An asparagine stood out from a helix in the middle of this site, offering an amide that could both give and accept hydrogen bonds. It belonged to our target, a DUF6968 domain-containing protein from Brevundimonas.

The target sequence was: MTSPVVCERTYQTERDGQVRPVPVRWRKPVPDPRGDWACEYEIEWPDREPRISRAFGVDSVQALYLALQNVASELYTAKPAVFLFEPDDILHLPTAGLEDLESARTKGRS

The starting design, a minibinder of 82 residues, was: MSLREQVKALQSEAYALQGKVVKAIRKGISQKAIDSYIAQFRDILAKAKRVLDNSGGDMEIKMIYTDIKNAVDFMVWILKEQ

The two are predicted to dock like this:
Amino acid sequence: MTSPVVCERTYQTERDGQVRPVPVRWRKPVPDPRGDWACEYEIEWPDREPRISRAFGVDSVQALYLALQNVASELYTAKPAVFLFEPDDILHLPTAGLEDLESARTKGRS
Amino acid sequence: MSLREQVKALQSEAYALQGKVVKAIRKGISQKAIDSYIAQFRDILAKAKRVLDNSGGDMEIKMIYTDIKNAVDFMVWILKEQ
Repeated sequence: MTSPVVCERTYQTERDGQVRPVPVRWRKPVPDPRGDWACEYEIEWPDREPRISRAFGVDSVQALYLALQNVASELYTAKPAVFLFEPDDILHLPTAGLEDLESARTKGRS
Repeated sequence: MSLREQVKALQSEAYALQGKVVKAIRKGISQKAIDSYIAQFRDILAKAKRVLDNSGGDMEIKMIYTDIKNAVDFMVWILKEQ
């Protein structure tokens, strides 16, 4: 049984001069049989299969937090580039170890 | 250094390596460099696992270890996709 969506956001990407939506969904964290918690997320890439994956945490909060962070990591490293409102903007998701990628989007070269 | 300090230092090391590797991927990365970075991430994770195993069930250490594992697993996945 698929747990319900608890938050979502639609990003954008541009290819061949066309802007296309990139919907993202996070589902309610659930206990994993091994004793951890899992938070499933989905990224609907244009022109390819949706990316469905999970983050695992010691509790539901960590699972959710890491799922938000994992999506940030996937979107910041994606080709072609992903944006929320305008090309080269930040994505407004929690990050760790990606400070240089965020800085490049707000101020130019680093 | 306490076990908590050790695992926090390993987390910082993992995130610093993550930033370095993301830059290398954007510039173009060789297979030799990919293999080297994967080994470095796995070494960090192995060290963090040893801290966890010696922690006597310390929940802060388990949470930080889980952060490290998540970062390492993501980076290994990305590196293998190159």

The binder's third helix ran from target Val58, past that asparagine, Asn70, to target Glu74, while its first helix covered the target stretch from Ala96 to Leu101. Every structure here was a prediction, and every effect on binding was computed from the modelled interface rather than measured.

We began with N70S, in the third helix. The binder's own Asn70 lay against target Leu66 and hydrogen-bonded to its namesake, target Asn70. Predicted affinity fell, and the start remained the working design. Serine still touched the leucine but made no bond to the asparagine, and the first helix lost polar contacts with target Ala96 and Asp100. The shorter side chain probably fitted this spot less well.

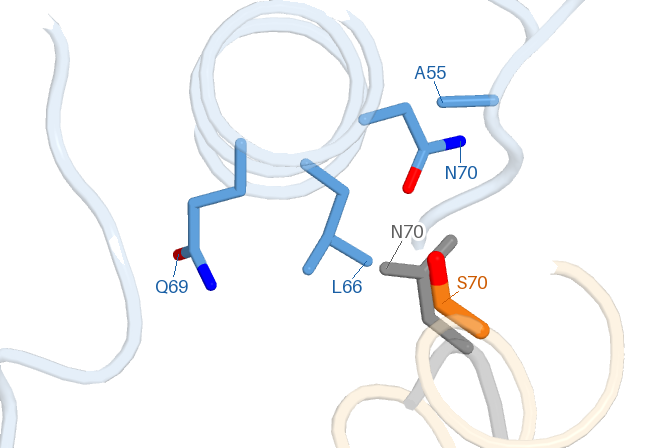
N70S is shown with the old side chain in gray, the new one in orange, and target Ala55, Leu66, Gln69 and Asn70 in blue. Only one of the repeated predictions is pictured each time, with dashes for its possible hydrogen bonds; the text goes by what most predictions agree on, which may be fewer bonds.

The second step paired K47E with D67E. Binder Lys47, on the second helix, had no lasting contact with the target, while binder Asp67, on the third, hydrogen-bonded to target Gln62. The pair was predicted to strengthen binding, and both edits were kept. Glu67 held that bond and also reached target Leu66, whereas Glu47 stayed out of the interface. Glutamate's extra methylene at 67 offered a plausible explanation, but neither edit was tested alone.

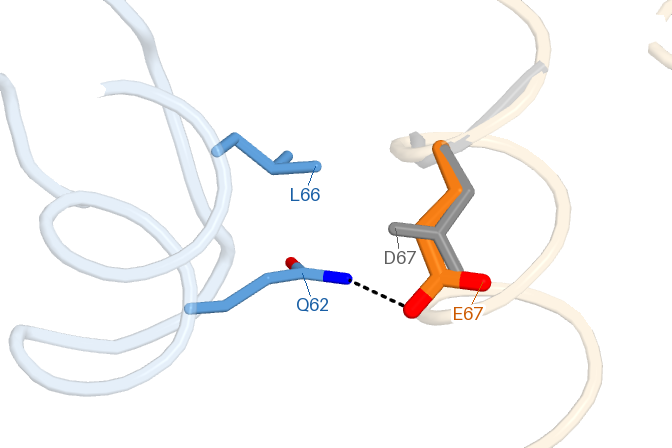
D67E is shown beside target Gln62 and Leu66.

On this new working design, N70S came up again, with binder Asn70 still touching target Leu66 and bonded to target Asn70. It was inferior by the score and was dropped. This time serine kept both contacts, although binder Lys23 stopped packing against target Asp100 and binder Lys62 lost a salt bridge to target Asp36. A missing hydrogen bond at 70 could therefore not be the whole story.

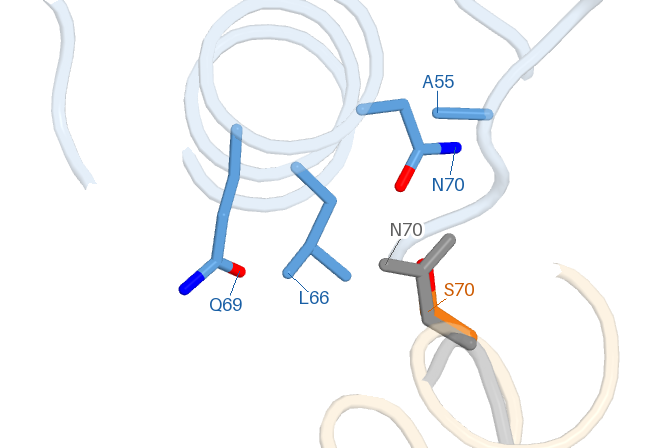
N70S appears among target Ala55, Leu66, Gln69 and Asn70.

Next came I25L, in the first helix, where the isoleucine only grazed target Lys79. Predicted affinity hardly moved, so isoleucine stayed. Leucine grazed the same lysine, and with so little contact, moving the side chain's branch presumably mattered little.

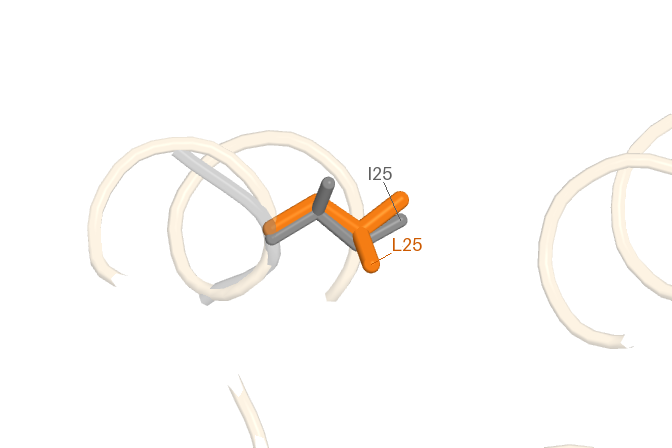
I25L is shown with no target residue near enough to draw.

F74Y added a hydroxyl to a third-helix ring that rested on target Ser73 and Glu74. The edit was expected to hurt and was not kept. Tyrosine preserved the packing and even hydrogen-bonded to the backbone of both residues, while the bridge from binder Lys62 to target Asp36 disappeared. Perhaps accommodating a larger side chain cost more than the new bonds returned.

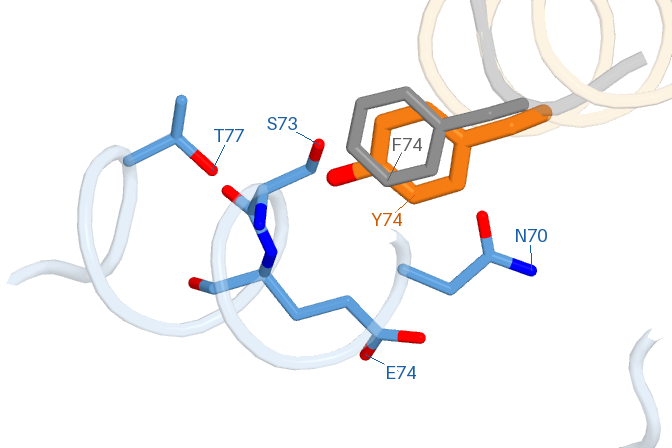
F74Y is seen against target Asn70, Ser73, Glu74 and Thr77.

Then N70W put tryptophan in place of the binder amide that met target Leu66 and Asn70. Predicted affinity fell sharply, and the asparagine stayed. The binder could not be placed on the target with confidence, so no new contacts could be trusted. A double ring may simply have been too large for the middle of this interface.

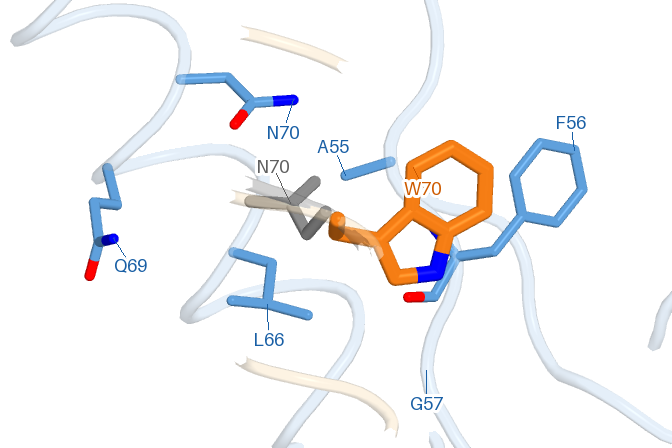
N70W is drawn with target Ala55, Phe56, Gly57, Leu66, Gln69 and Asn70.

Back on the first helix, Q18K replaced a glutamine that bonded to the backbone of target Ala96 and leaned on target Leu98. Predicted affinity rose, and Lys18 joined the working design. It retained both contacts and added a hydrogen bond to target Ser73. Elsewhere, binder Val22 met target Leu98 and binder Met63 packed against target Gln62, though the bridge to target Asp36 was lost. Lysine's reach probably let its amino group link the target's loop and helix.

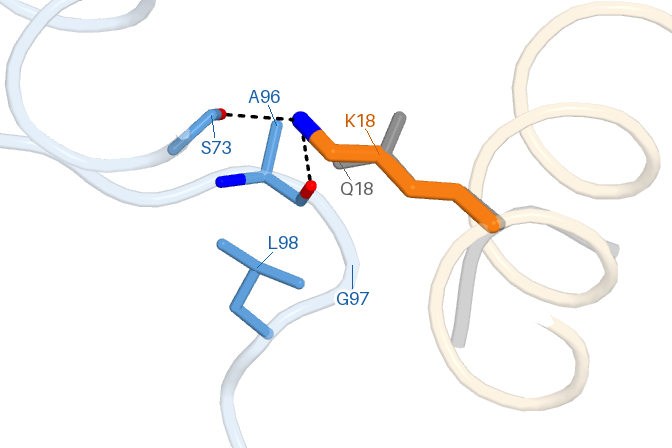
Q18K is shown with target Ser73, Ala96, Gly97 and Leu98.

K62R exchanged one positive side chain for another early in the third helix, where lysine lay on target Val58. The two designs were level by the score, and lysine remained. Arginine kept the valine contact and formed a salt bridge with target Asp36, which may have been too exposed to water to add much.

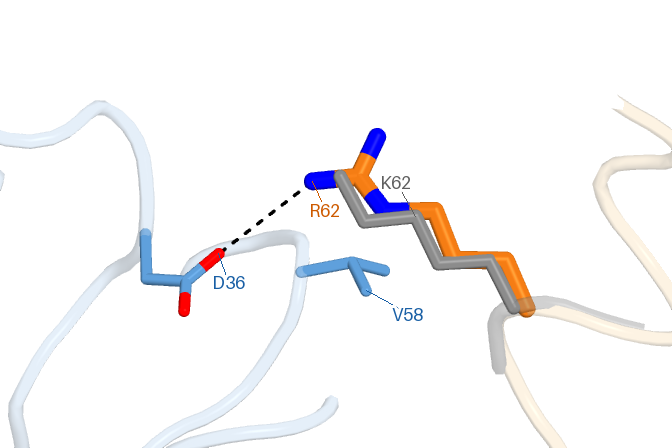
K62R appears next to target Asp36 and Val58.

The following step combined Y15F and E67L. Binder Tyr15, on the first helix, rested on target Ala96, and binder Glu67 bonded to target Gln62 while touching target Leu66. Together the edits were predicted to weaken binding greatly, and both were discarded. Phe15 and Leu67 kept the packing, but target Gln62 lost both the hydrogen bond and its packing with binder Met63. Depriving that glutamine of a polar partner was a possible cause, though the missing tyrosine hydroxyl could also have contributed.

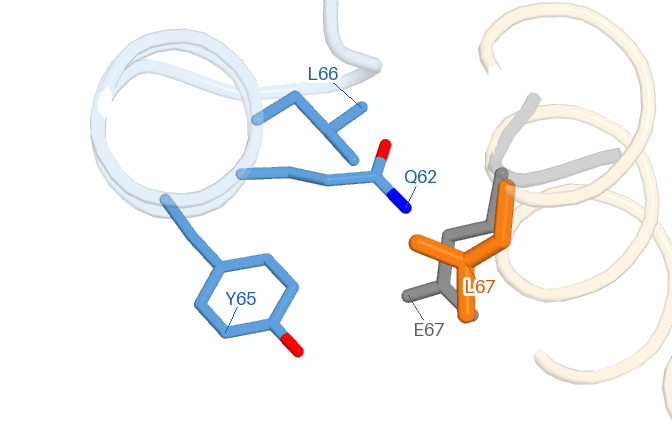
E67L is shown near target Gln62, Tyr65 and Leu66.

R26V shortened a first-helix side chain that lay against target Leu101. It was expected neither to help nor to hurt, and arginine was retained. Valine gave up the leucine, a backbone hydrogen bond formed with target Lys79, and binder Met63 stopped packing against target Gln62. The gain and the losses may have cancelled.

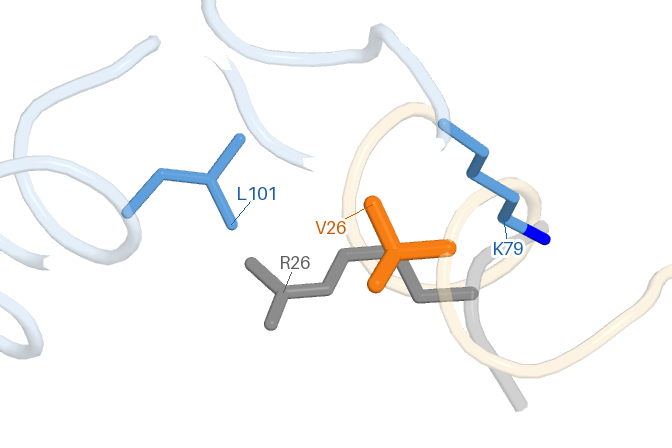
R26V is drawn with target Lys79 and Leu101.

With F74N, a small amide replaced the binder ring resting on target Ser73 and Glu74. This design was superior by the score and became the working design. Asn74 packed against target Asn70 and hydrogen-bonded to target Glu74. Binder Ile25 and Ile78 gained contacts with target Thr77 and Ser73, respectively, although binder Val22 left target Leu101 and binder Arg26 came near the like charge of target Arg105. Given the tyrosine result, removing bulk probably let the surfaces settle together.

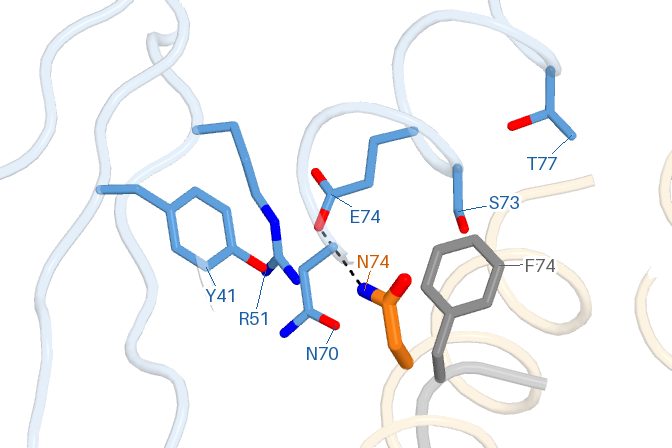
F74N appears among target Tyr41, Arg51, Asn70, Ser73, Glu74 and Thr77.

V22I then enlarged a first-helix valine that now sat against target Thr77 and Leu98. Predicted affinity held steady, and valine stayed. Isoleucine touched both residues and target Ser73 too, suggesting that there was room for another methyl group but little need for it.

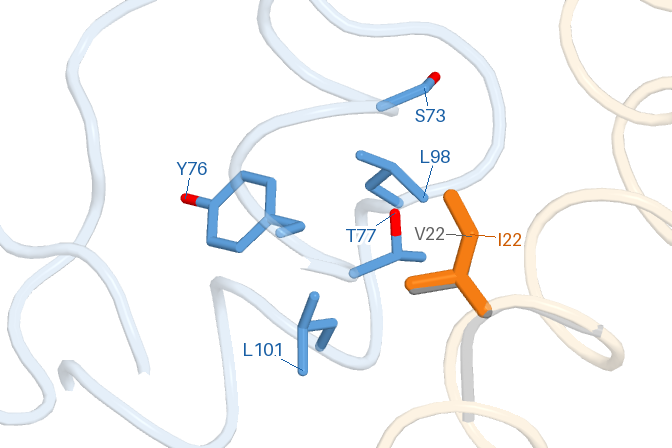
V22I is seen with target Ser73, Tyr76, Thr77, Leu98 and Leu101.

K62Y put an aromatic ring where the binder's lysine met target Val58. Binding was predicted to be much the same, so the edit was left behind. Tyrosine kept that contact and hydrogen-bonded to target Asp36, and binder Thr66 also reached the valine. As with arginine, engaging the aspartate seemed to bring little.

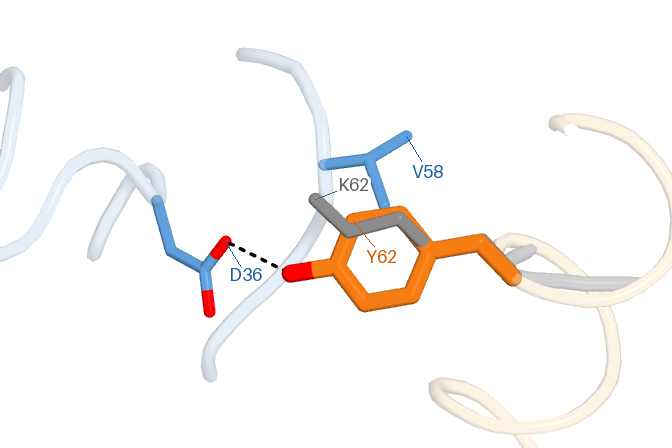
K62Y is shown beside target Asp36 and Val58.

By the time of R26K, binder Arg26 bonded to the backbone of target Tyr76, touched target Leu101 and lay near target Arg105. The edit made no real difference by the score and was not adopted. Lysine reproduced all three relationships, including the pairing of positive charges, which likely explained the tie.

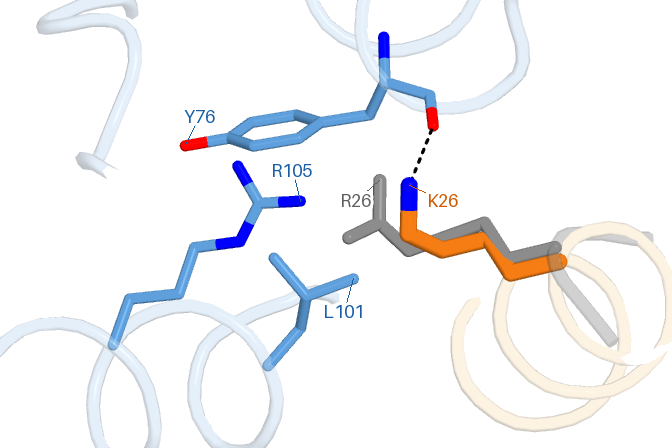
R26K appears with target Tyr76, Leu101 and Arg105.

R26W and N70Y arrived together, replacing that same arginine and the binder asparagine that met target Leu66 and Asn70. The pair was expected to hurt badly, and neither edit survived. Trp26 kept the backbone bond but shifted onto target Ala78, Lys79 and Ala81. Tyr70 abandoned both partners for target Phe56, and new polar contacts elsewhere did not compensate. The earlier tryptophan made bulk at 70 the likelier culprit, although this step could not separate the two edits.

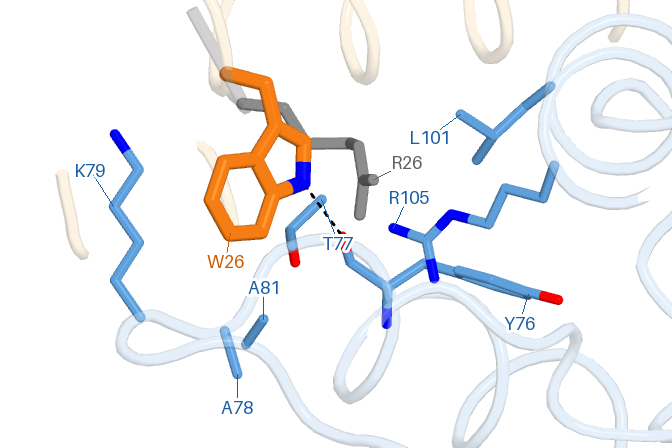
R26W is drawn with target Tyr76, Ala78, Lys79, Ala81, Leu101 and Arg105.

Another pair, N74I and W77Y, changed neighbouring turns of the third helix. Binder Asn74 touched target Asn70 and bonded to target Glu74, while binder Trp77 lay across target Arg51 and Glu74. Predicted affinity was essentially unchanged, and the working design stood. Ile74 packed against target Asn70, Ser73 and Glu74 without the hydrogen bond, and Tyr77 kept only the arginine. Modest size at 74 may thus have mattered more than polarity, unless the two edits offset each other.

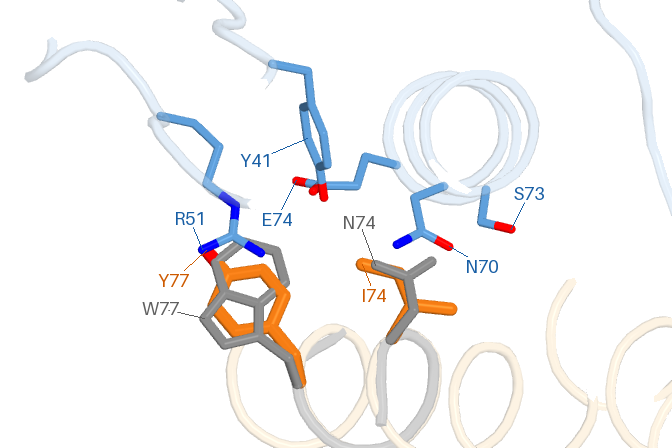
N74I and W77Y are shown with target Tyr41, Arg51, Asn70, Ser73 and Glu74.

M75L altered a third-helix methionine that just brushed target Ser73. The result was a tie by the score, and methionine remained. Leucine made the same faint contact, so the position appeared to contribute little directly.

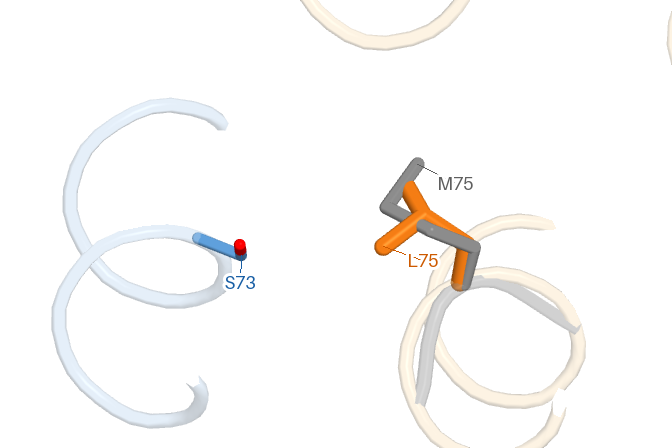
M75L is seen near target Ser73.

Then came V22L with T66F. Binder Val22 sat against target Thr77 and Leu98, and binder Thr66 against target Gly57 and Gln62. The combination was predicted to weaken binding and was set aside. Leu22 added target Leu101, and Phe66 spread over target Phe56, Gly57 and Val58. However, binder Ile25 lost target Thr77, and binder Arg26 and Glu67 lost their hydrogen bonds. Extra bulk at one or both sites may have nudged the helices out of position.

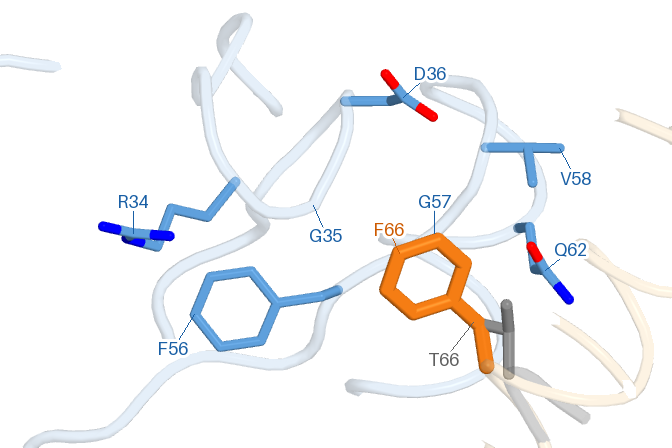
T66F appears with target Asp36, Phe56, Gly57, Val58 and Gln62.

Y15R and E67D changed the binder tyrosine resting on target Ala96 and the binder glutamate that met target Gln62 and Leu66. Predicted affinity stayed about where it was, and neither edit was taken up. Arg15 still touched the alanine, Asp67 made only glancing contacts, and binder Lys18 lost its bond to target Ser73, while binder Thr66 gained target Val58. The contacts did not explain why those losses cost so little, which cautioned against treating either hydrogen bond as essential.

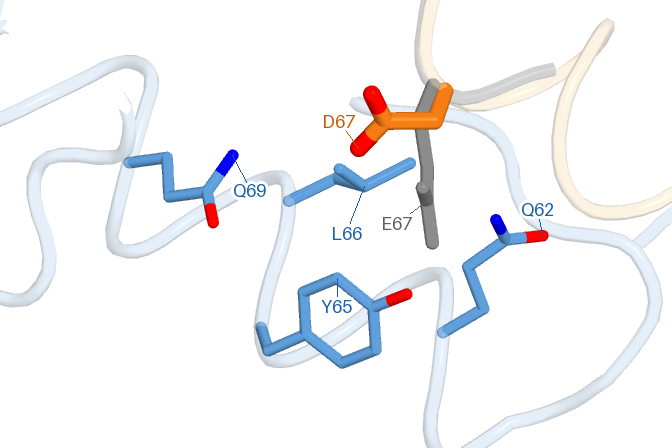
E67D is shown among target Gln62, Tyr65, Leu66 and Gln69.

The best design overall carried Q18K, K47E, D67E and F74N. It was far superior to the start by the score, and its interface was predicted with confidence.

Its sequence was: MSLREQVKALQSEAYALKGKVVKAIRKGISQKAIDSYIAQFRDILAEAKRVLDNSGGDMEIKMIYTEIKNAVDNMVWILKEQ

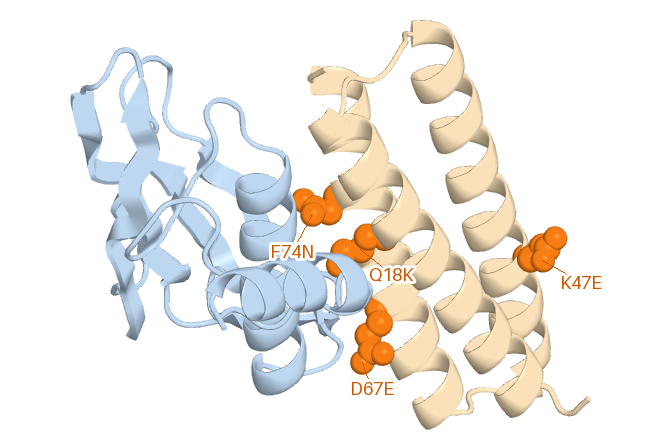
The whole final complex is shown with the target in pale blue, the binder in pale orange and the side chains that differ from the start as orange spheres.

So what did this target want? Along the binder's third helix, the predictions favored asparagine at 70, facing target Leu66 and Asn70, and a compact residue at 74, with asparagine the best supported. They leaned toward an acidic residue at 67 near target Gln62, although that position was only ever changed in pairs. Binder Met63, Thr66, Trp77 and Ile78 supplied the packing on either side. On the first helix, they favored lysine at 18, reaching from target Ser73 to the backbone of target Thr95 and Ala96. Around it, binder Tyr15, Val22 and Ile25 provided packing, and binder Lys23 paired with target Asp100.

Binder positions 25, 26, 62 and 75 tolerated the single edits tried, and reaching for target Asp36 brought no predicted gain. The things to avoid, by these predictions, were serine or a large ring at 70 and an aromatic ring at 74. Less certainly, the same went for leucine at 67 with phenylalanine at 15, and for added bulk at 22 and 66 together.